The target is bacterioferritin, with this sequence: MNGDPRIIEMLNESLTAELTAVNQYFIASKMADDWSYSKLAKEYYDESIDEMKHAETIIDRILFLDGVPNMQRLFPVEVGESLIEQFQLNYEMEKRAVLRYRAGSALCHEASDPGTRNLLEALLKSEEHHVDDAEAELANLDQIGEKLWLAKWV

Our starting minibinder is: MSDHEIDDLLFGYTLDFYGRLLSRLRRRLEASGGRDPSVKRAIEQVTRQLADAVEQYLKRRARR

Predicted structure:
């Protein structure tokens, strides 16, 4: 099906963001494991796999619209110097994803593409859940302090 | 973890992802009886992107 070029371009930007997230969570997982925070390493690895599933969903839609997925572009992958800094960087990345999917949903409405809109809104819900979880963890960090917060991830 | 180890791991992830994507496109082409021109074009373009990713990786590794 010949898709709207604006929708295909937006989907490819979303794909770039998802592939960036795949890489950033994968690196975060290896860093957490190297620092012996095995529980957090597992959480980050699972997040990387989830972002890969999001990327596959976007690719499928691009192909349905007779577009070509661009898998060679990344935004900057952000790597922190501490576990706390990395958690904050990942949280900011998730907030950007929420804003991206909100904007994409609005474009789909304007372009009369409810199939793509439904897809983006499902992804939006997933990213909003991640943001909510991250904010709960940051509030917990604030309440119990860095040492106790880190200890629970060993 | 060194920058080289990270690069190797990320390249492995990339290869796996391209492999899964190309397998899906091939199955779609087979389901169309080998005649869907948009799927053929997608396979060609993804294959070119994979070849470029491999070439760029090999150049980086040669500089180690």
């Amino acid at each position: 099906m010949n898709g709207d070029p604006r929708i295909i371009e937006m989907l490819n930007e979303s794909l770039t963001a998802e592939l960036t997230a795949v890489n950033q969570y994968f690196i975060a997982s290896k860093m957490a494991d190297d620092w012996s925070y095995s529980k957090l390493a597992k959480e980050y690895y699972d997040e990387s796999i989830d972002e890969m599933k999001h990327a596959e969903t976007i690719i499928d839609r691009i192909l349905f619209l007779d577009g070509v997925p661009n898998m060679q572009r990344l935004f900057p992958v952000e790597v922190g110097e501490s576990l706390i800094e990395q958690f904050q960087l990942n949280y900011e990345m998730e907030k950007r994803a929420v804003l991206r999917y909100r904007a994409g949903s609005a474009l789909c409405h304007e372009a009369s593409d409810p199939g793509t809109r439904n897809l983006l809104e499902a992804l939006l819900k997933s990213e909003e859940h991640h943001v909510d979880d991250a904010e709960a963890e940051l509030a917990n960090l604030d309440q119990i302090g860095e040492k106790l917060w880190l200890a629970k991830w060993v | 973890m060194s920058d080289h180890e990270i690069d190797d791991l990320l390249f492995g992830y990339t290869l796996d992802f391209y492999g899964r994507l190309l397998s899906r496109l091939r199955r779609r082409l087979e389901a169309s009886g080998g005649r869907d021109p948009s799927v053929k074009r997608a396979i060609e373009q993804v294959t070119r992107q994979l070849a470029d990713a491999v070439e760029q990786y090999l150049k980086r590794r040669a500089r180690r």

Every structure here is predicted, and every change in binding is a computer model's judgment of those structures, not a measurement.

We begin with three swaps in the binder, R20->K, R41->K and A53->R, which together rank about the same as the start. R53 gains hydrogen bonds to the target backbone at M71 and Q72, and K41 settles against target V68, but K20 lets go of target M52. Gains and losses may cancel, and the start remains our reference, the design to beat.

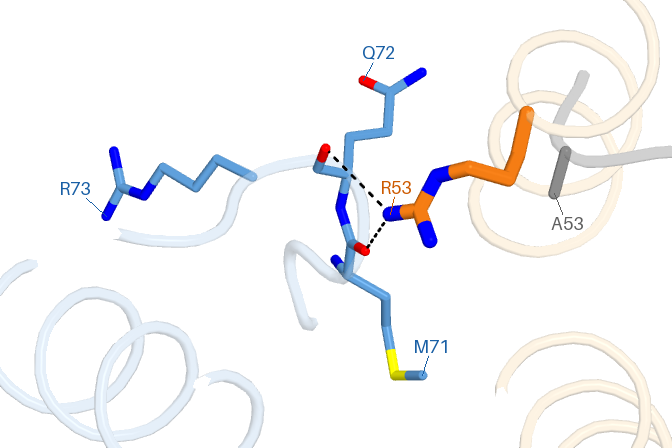
A53->R beside target M71, Q72 and R73, with the old side chain gray, the new one orange and target residues blue. Only one of the repeated predictions is pictured each time, with dashes for its possible hydrogen bonds; the description keeps to bonds found in a majority of the models.

Round two tries R28->Y and Q49->N, and ranks worse. The variant cannot be placed reliably. In the reference, Q49 on the binder's second helix hydrogen-bonds to the backbone of target P69 and M71, so the shorter asparagine may fall short of that loop.

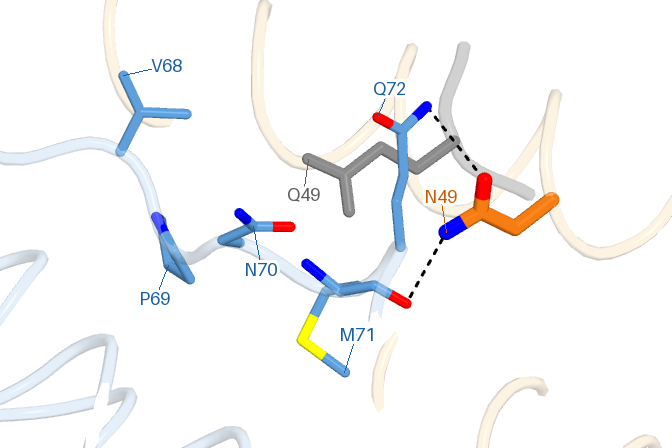
Q49->N beside the target loop from V68 to Q72.

Next come L9->E, R20->K, R24->Y and R48->S, a set predicted to be damaging. There is no dependable pose to inspect, but tyrosine cannot keep the salt bridge from R24, on the binder's first helix, to target D60. That is one plausible cost among four changes.

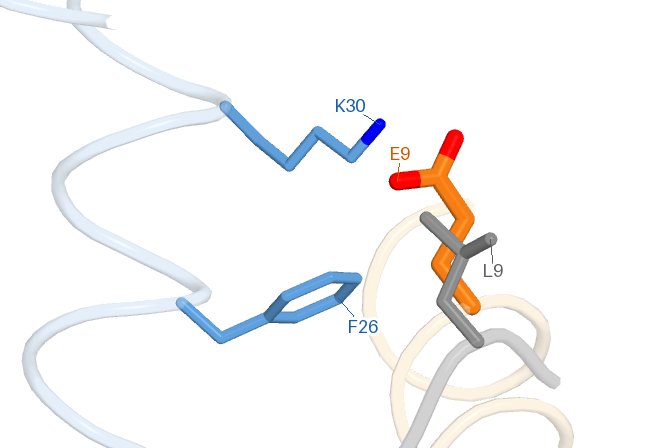
L9->E with target F26 and K30.

With F17->L, S38->Y, A42->L and V46->A, the design ranks worse. Its placement is uncertain. The binder's F17 normally reaches from the first helix to target L19, M52, E56, I59 and M71, a largely hydrophobic patch that leucine may fill less well.

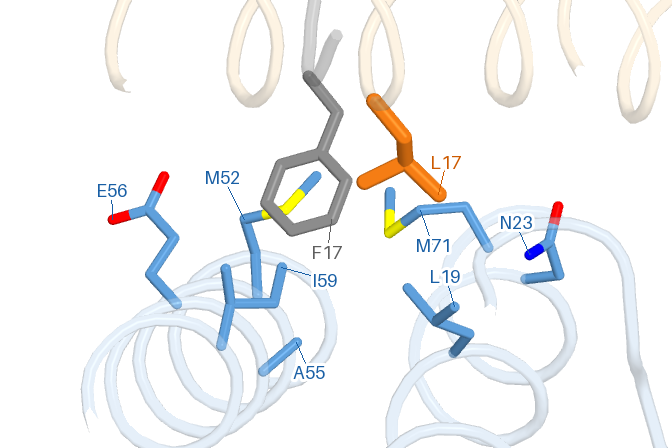
F17->L among target residues including L19, M52, I59 and M71.

Round five combines L9->A, R24->Y and Q49->E, and it too ranks worse. The swaps remove the salt bridge to target D60 and alter a hydrogen-bonding partner of the target loop. Without a trustworthy structure, we cannot divide the blame.

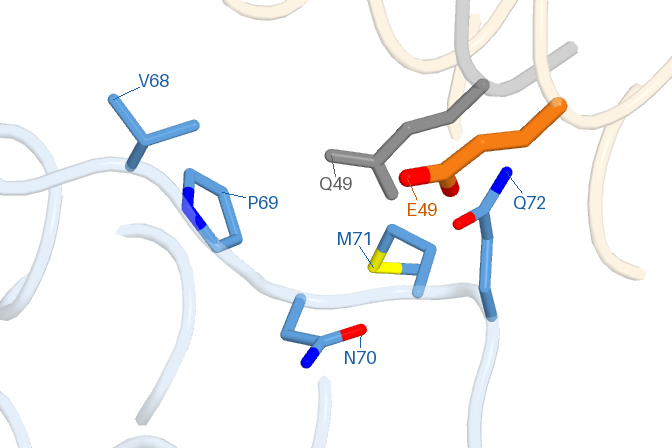
Q49->E with target V68 through Q72.

The pair L9->F and R41->H is predicted to be tolerated, with no real change in rank. Before and after, binder position 9 only grazes target F26 and position 41 only grazes target V68, which may be why so little happens. The reference stands.

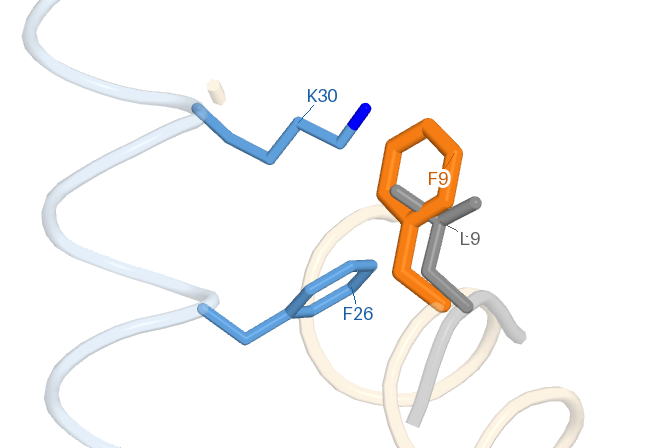
L9->F near target F26 and K30.

Round seven, Y13->N with S38->A, ranks better. On the first helix, Y13 lies against target V22, F26 and M52; asparagine keeps F26 and adds a hydrogen bond to target N23. A38 trades a hydrogen bond with target D66 for simple packing. The new pairing of amides may drive the gain, though neither swap is tested alone. Both enter the reference.

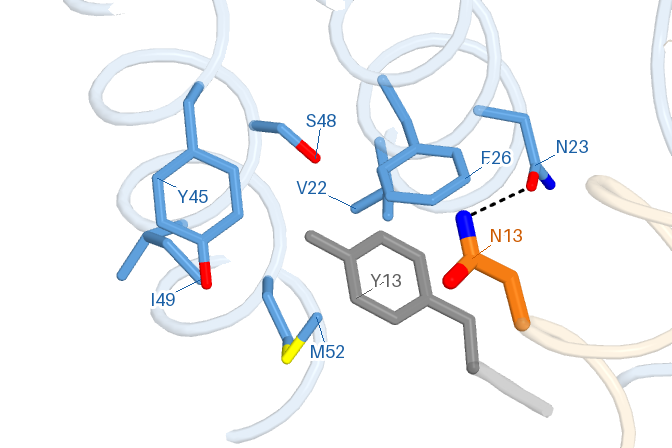
Y13->N with target residues including V22, N23, F26 and M52.

From there, M1->D, N13->M, Y18->I and L21->V rank far worse. Methionine at binder position 13 touches target V22 and M52 but cannot preserve the bond to N23. D1 leaves target K30, and binder D52 loses its hydrogen bond to target Q72. The lost polar contacts may outweigh the new packing.

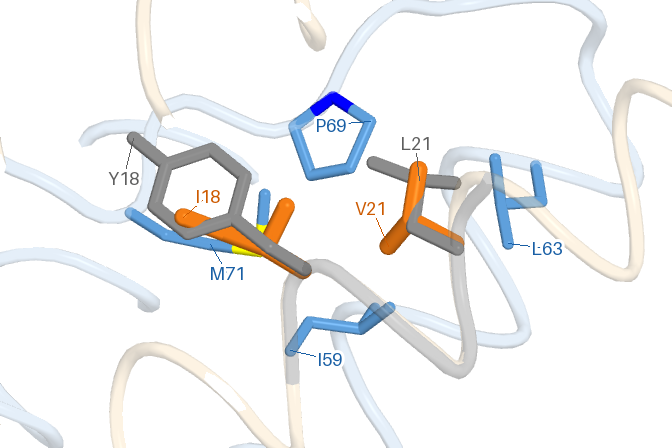
L21->V and Y18->I near target I59, L63, P69 and M71, with the old binder laid onto the new pose.

Round nine brings L21->T, R28->M, V46->A and Q49->E, predicted to be strongly advantageous. E49 hydrogen-bonds to the backbone of target M71 and Q72 and rests against both, while binder Y18 gains backbone bonds to the same pair. T21 and M28 retain contact with target M71 and L63, respectively. A carboxylate suits backbone NH groups, and smaller residues at 21 and 46 may let the loop sit closer. Yet Q49->E also belongs to the losing set in round five, so its company matters. All four swaps are carried forward.

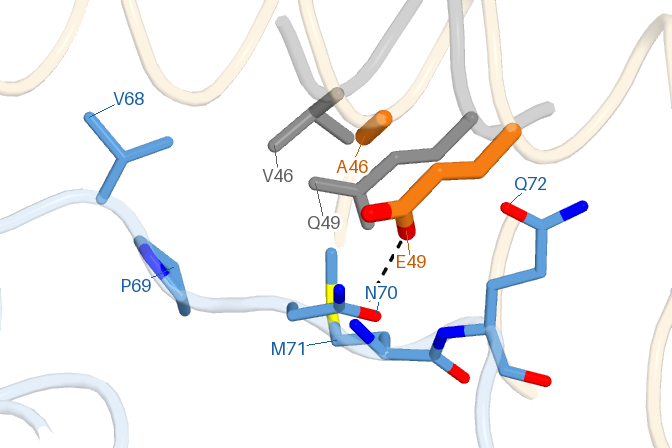
Q49->E and V46->A along target V68 through Q72.

Against this new reference, M1->L with R24->Y ranks far worse. No convincing complex emerges. The swaps replace a methionine resting on target K30 and M31 and the arginine paired with target D60. Every set containing R24->Y has now fared badly, which suggests the charge matters.

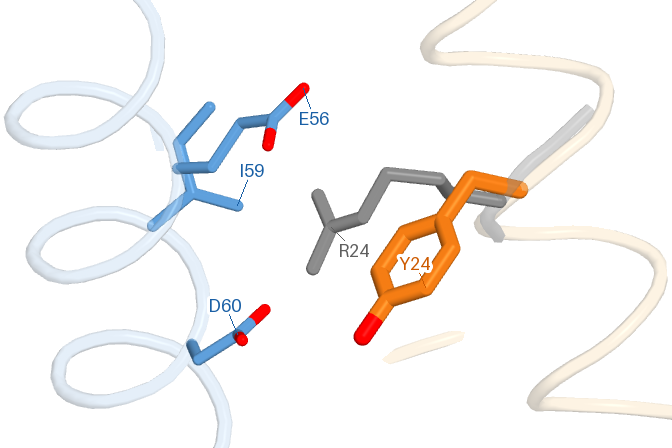
R24->Y near target E56, I59 and D60, with the variant laid onto the earlier pose.

Round eleven tests N13->T and F17->L, and is predicted to be very damaging. The binding geometry is unresolved. Threonine may not reach target N23, and leucine offers less surface to target L19, M52 and M71, so two neighboring anchors could weaken at once.

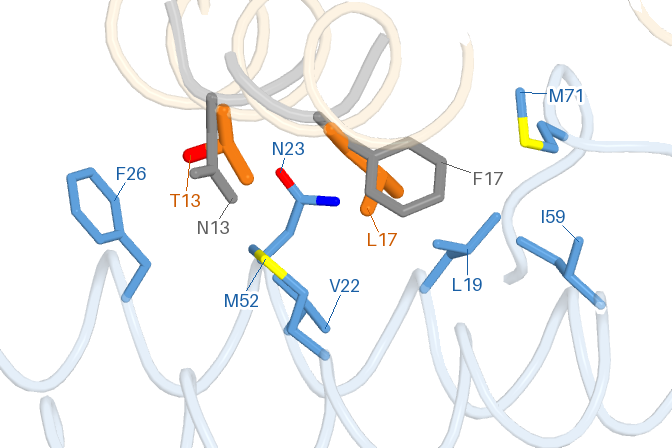
F17->L and N13->T with target residues including L19, N23, F26 and M52.

Now take I6->W, R20->Y and D52->G, which rank far worse. Lacking a credible pose, we can only infer why. Tryptophan may be too bulky where I6 meets target V79, while glycine removes the side chain bonded to target Q72 and tends to destabilize a helix.

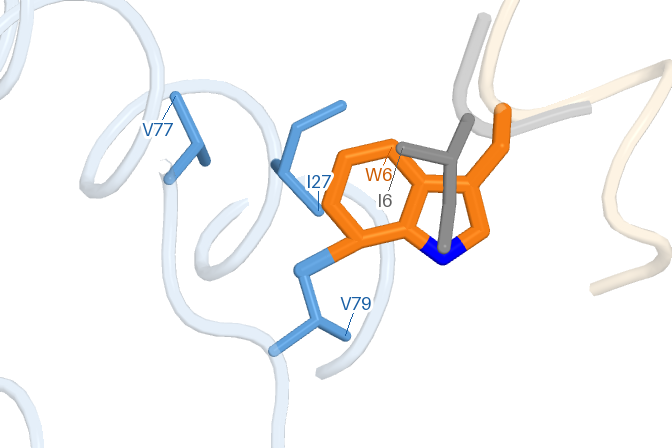
I6->W beside target I27, V77 and V79.

In round thirteen, F17->Y, M28->I and D52->G are predicted to do heavy damage. The binder shifts, and none of the three new residues holds a lasting contact. Their predecessors engage the hydrophobic patch, L63 and Q72 on the target, respectively. Burying tyrosine's hydroxyl may be costly, but the shift obscures individual effects.

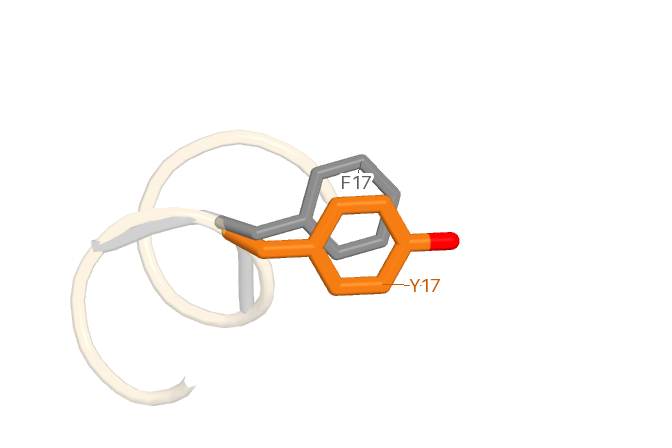
F17->Y, with the old binder laid onto the new pose and no target residue near enough to draw.

The combination L9->Q, L10->S, Y18->W and A38->F ranks far worse. Where this variant sits is unclear. In the reference, the two first-helix leucines cover target N23, F26, I27 and K30, and polar replacements probably suit that partly greasy surface poorly. The larger rings might also crowd the interface.

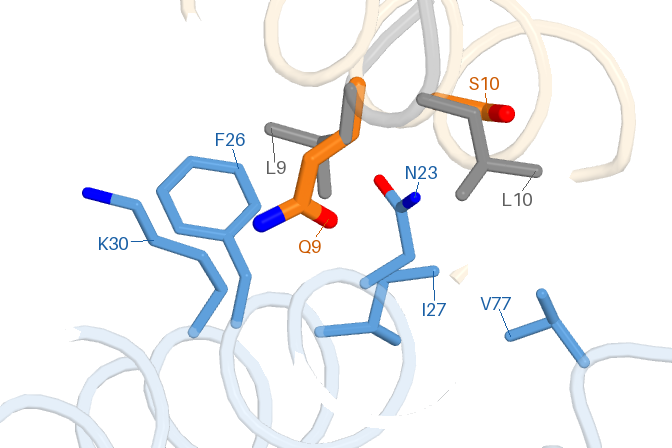
L10->S and L9->Q near target N23, F26, I27 and K30, with the variant laid onto the earlier pose.

Round fifteen makes the swaps Y18->F, P37->Q and L58->E, and ranks better. F18 still lies against target M71, although it lacks the hydroxyl needed for the backbone bonds. Elsewhere, binder I6, E49 and D52 gain packing with target I27, N70 and Q72, respectively, while some other packing is lost. Positions 37 and 58 make no lasting target contact, so any contribution from them is presumably indirect. The contacts do not settle the cause, and all three swaps join the reference.

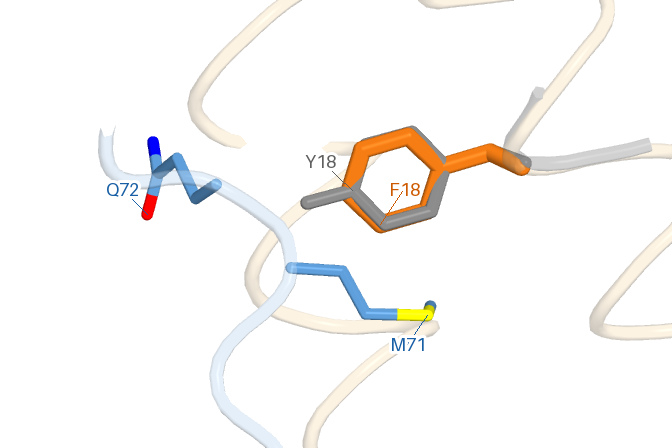
Y18->F beside target M71 and Q72.

Adding F17->Y, A38->L, R41->E and A53->D makes the design rank far worse. Y17 stays on the hydrophobic patch but loses target I59, and although L38 gains packing on target L63 and D66, binder A42 leaves target P69. The new E41 may also be unwelcome near the target's acidic D66.

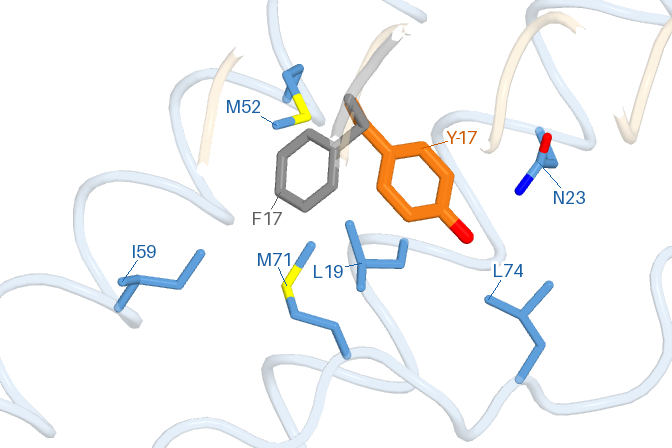
F17->Y among target L19, N23, M52, I59, M71 and L74.

Round seventeen groups F17->Y with E49->K and D52->H, and is predicted to be severely damaging. Y17 loses target I59 and M71, K49 loses the backbone bond to target M71, and H52 abandons target Q72. Lysine's side chain cannot accept a hydrogen bond as glutamate's does, so both the patch and the loop appear to suffer.

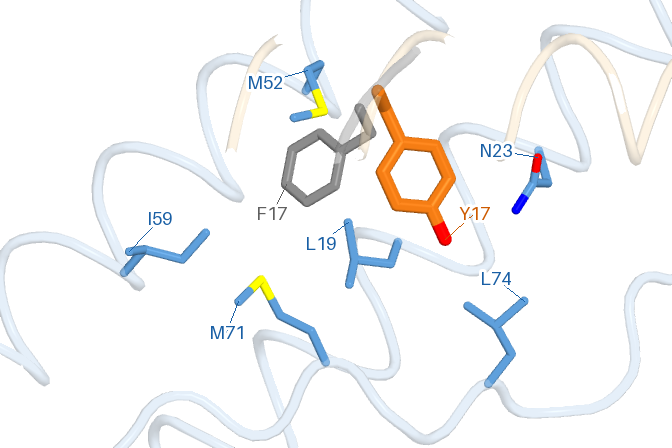
F17->Y with target residues including L19, M52, I59 and M71.

The set I6->L, L9->I, R24->H and A38->H ranks far worse. L6 keeps its partners and H38 gains a hydrogen bond to target D66, but I9 retains only target F26, dropping I27 and K30. H24 replaces the salt bridge to target D60 with a hydrogen bond. Thinner packing and the lost charge pair are plausible causes.

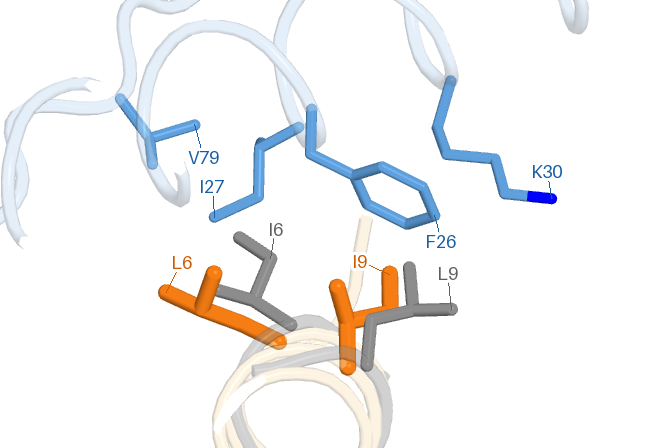
L9->I and I6->L with target F26, I27, K30 and V79.

The best design overall is therefore the reference from round fifteen, which ranks far better than the start and has a confidently predicted interface. It carries Y13->N, Y18->F, L21->T, R28->M, P37->Q, S38->A, V46->A, Q49->E and L58->E.

Its sequence is: MSDHEIDDLLFGNTLDFFGRTLSRLRRMLEASGGRDQAVKRAIEQATRELADAVEQYEKRRARR

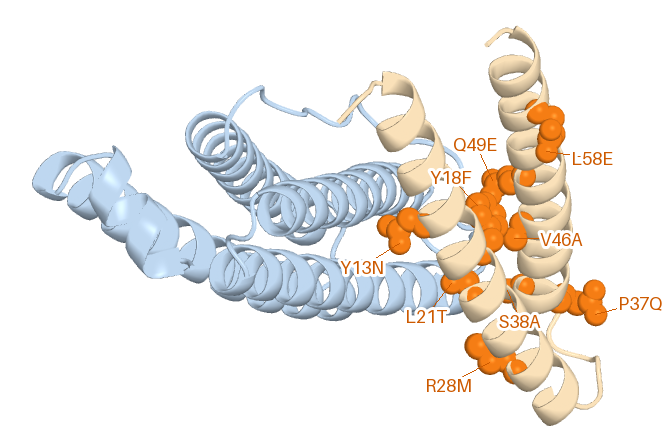
The final complex, with the target pale blue, the binder pale orange and side chains that differ from the start as orange spheres.

So what does this target want? Because the swaps come in groups, each preference is an inference. Along the binder's first helix, the predictions favor aliphatic residues at 6, 9 and 10 against target F26, I27 and V79, and phenylalanine at 17 against target L19, M52, I59 and M71, with F18 and T21 also covering that last methionine. They favor two polar anchors alongside: asparagine at 13 for target N23, and arginine at 24 for target D60.

On the second helix, they favor small residues at 42 and 46, and hydrogen-bonding side chains, Q45, E49 and D52, for the target loop from V68 to Q72. They disfavor designs with leucine or tyrosine at 17, a ring replacing R24, polar residues at 9 and 10, lysine at 49, or no aspartate at 52.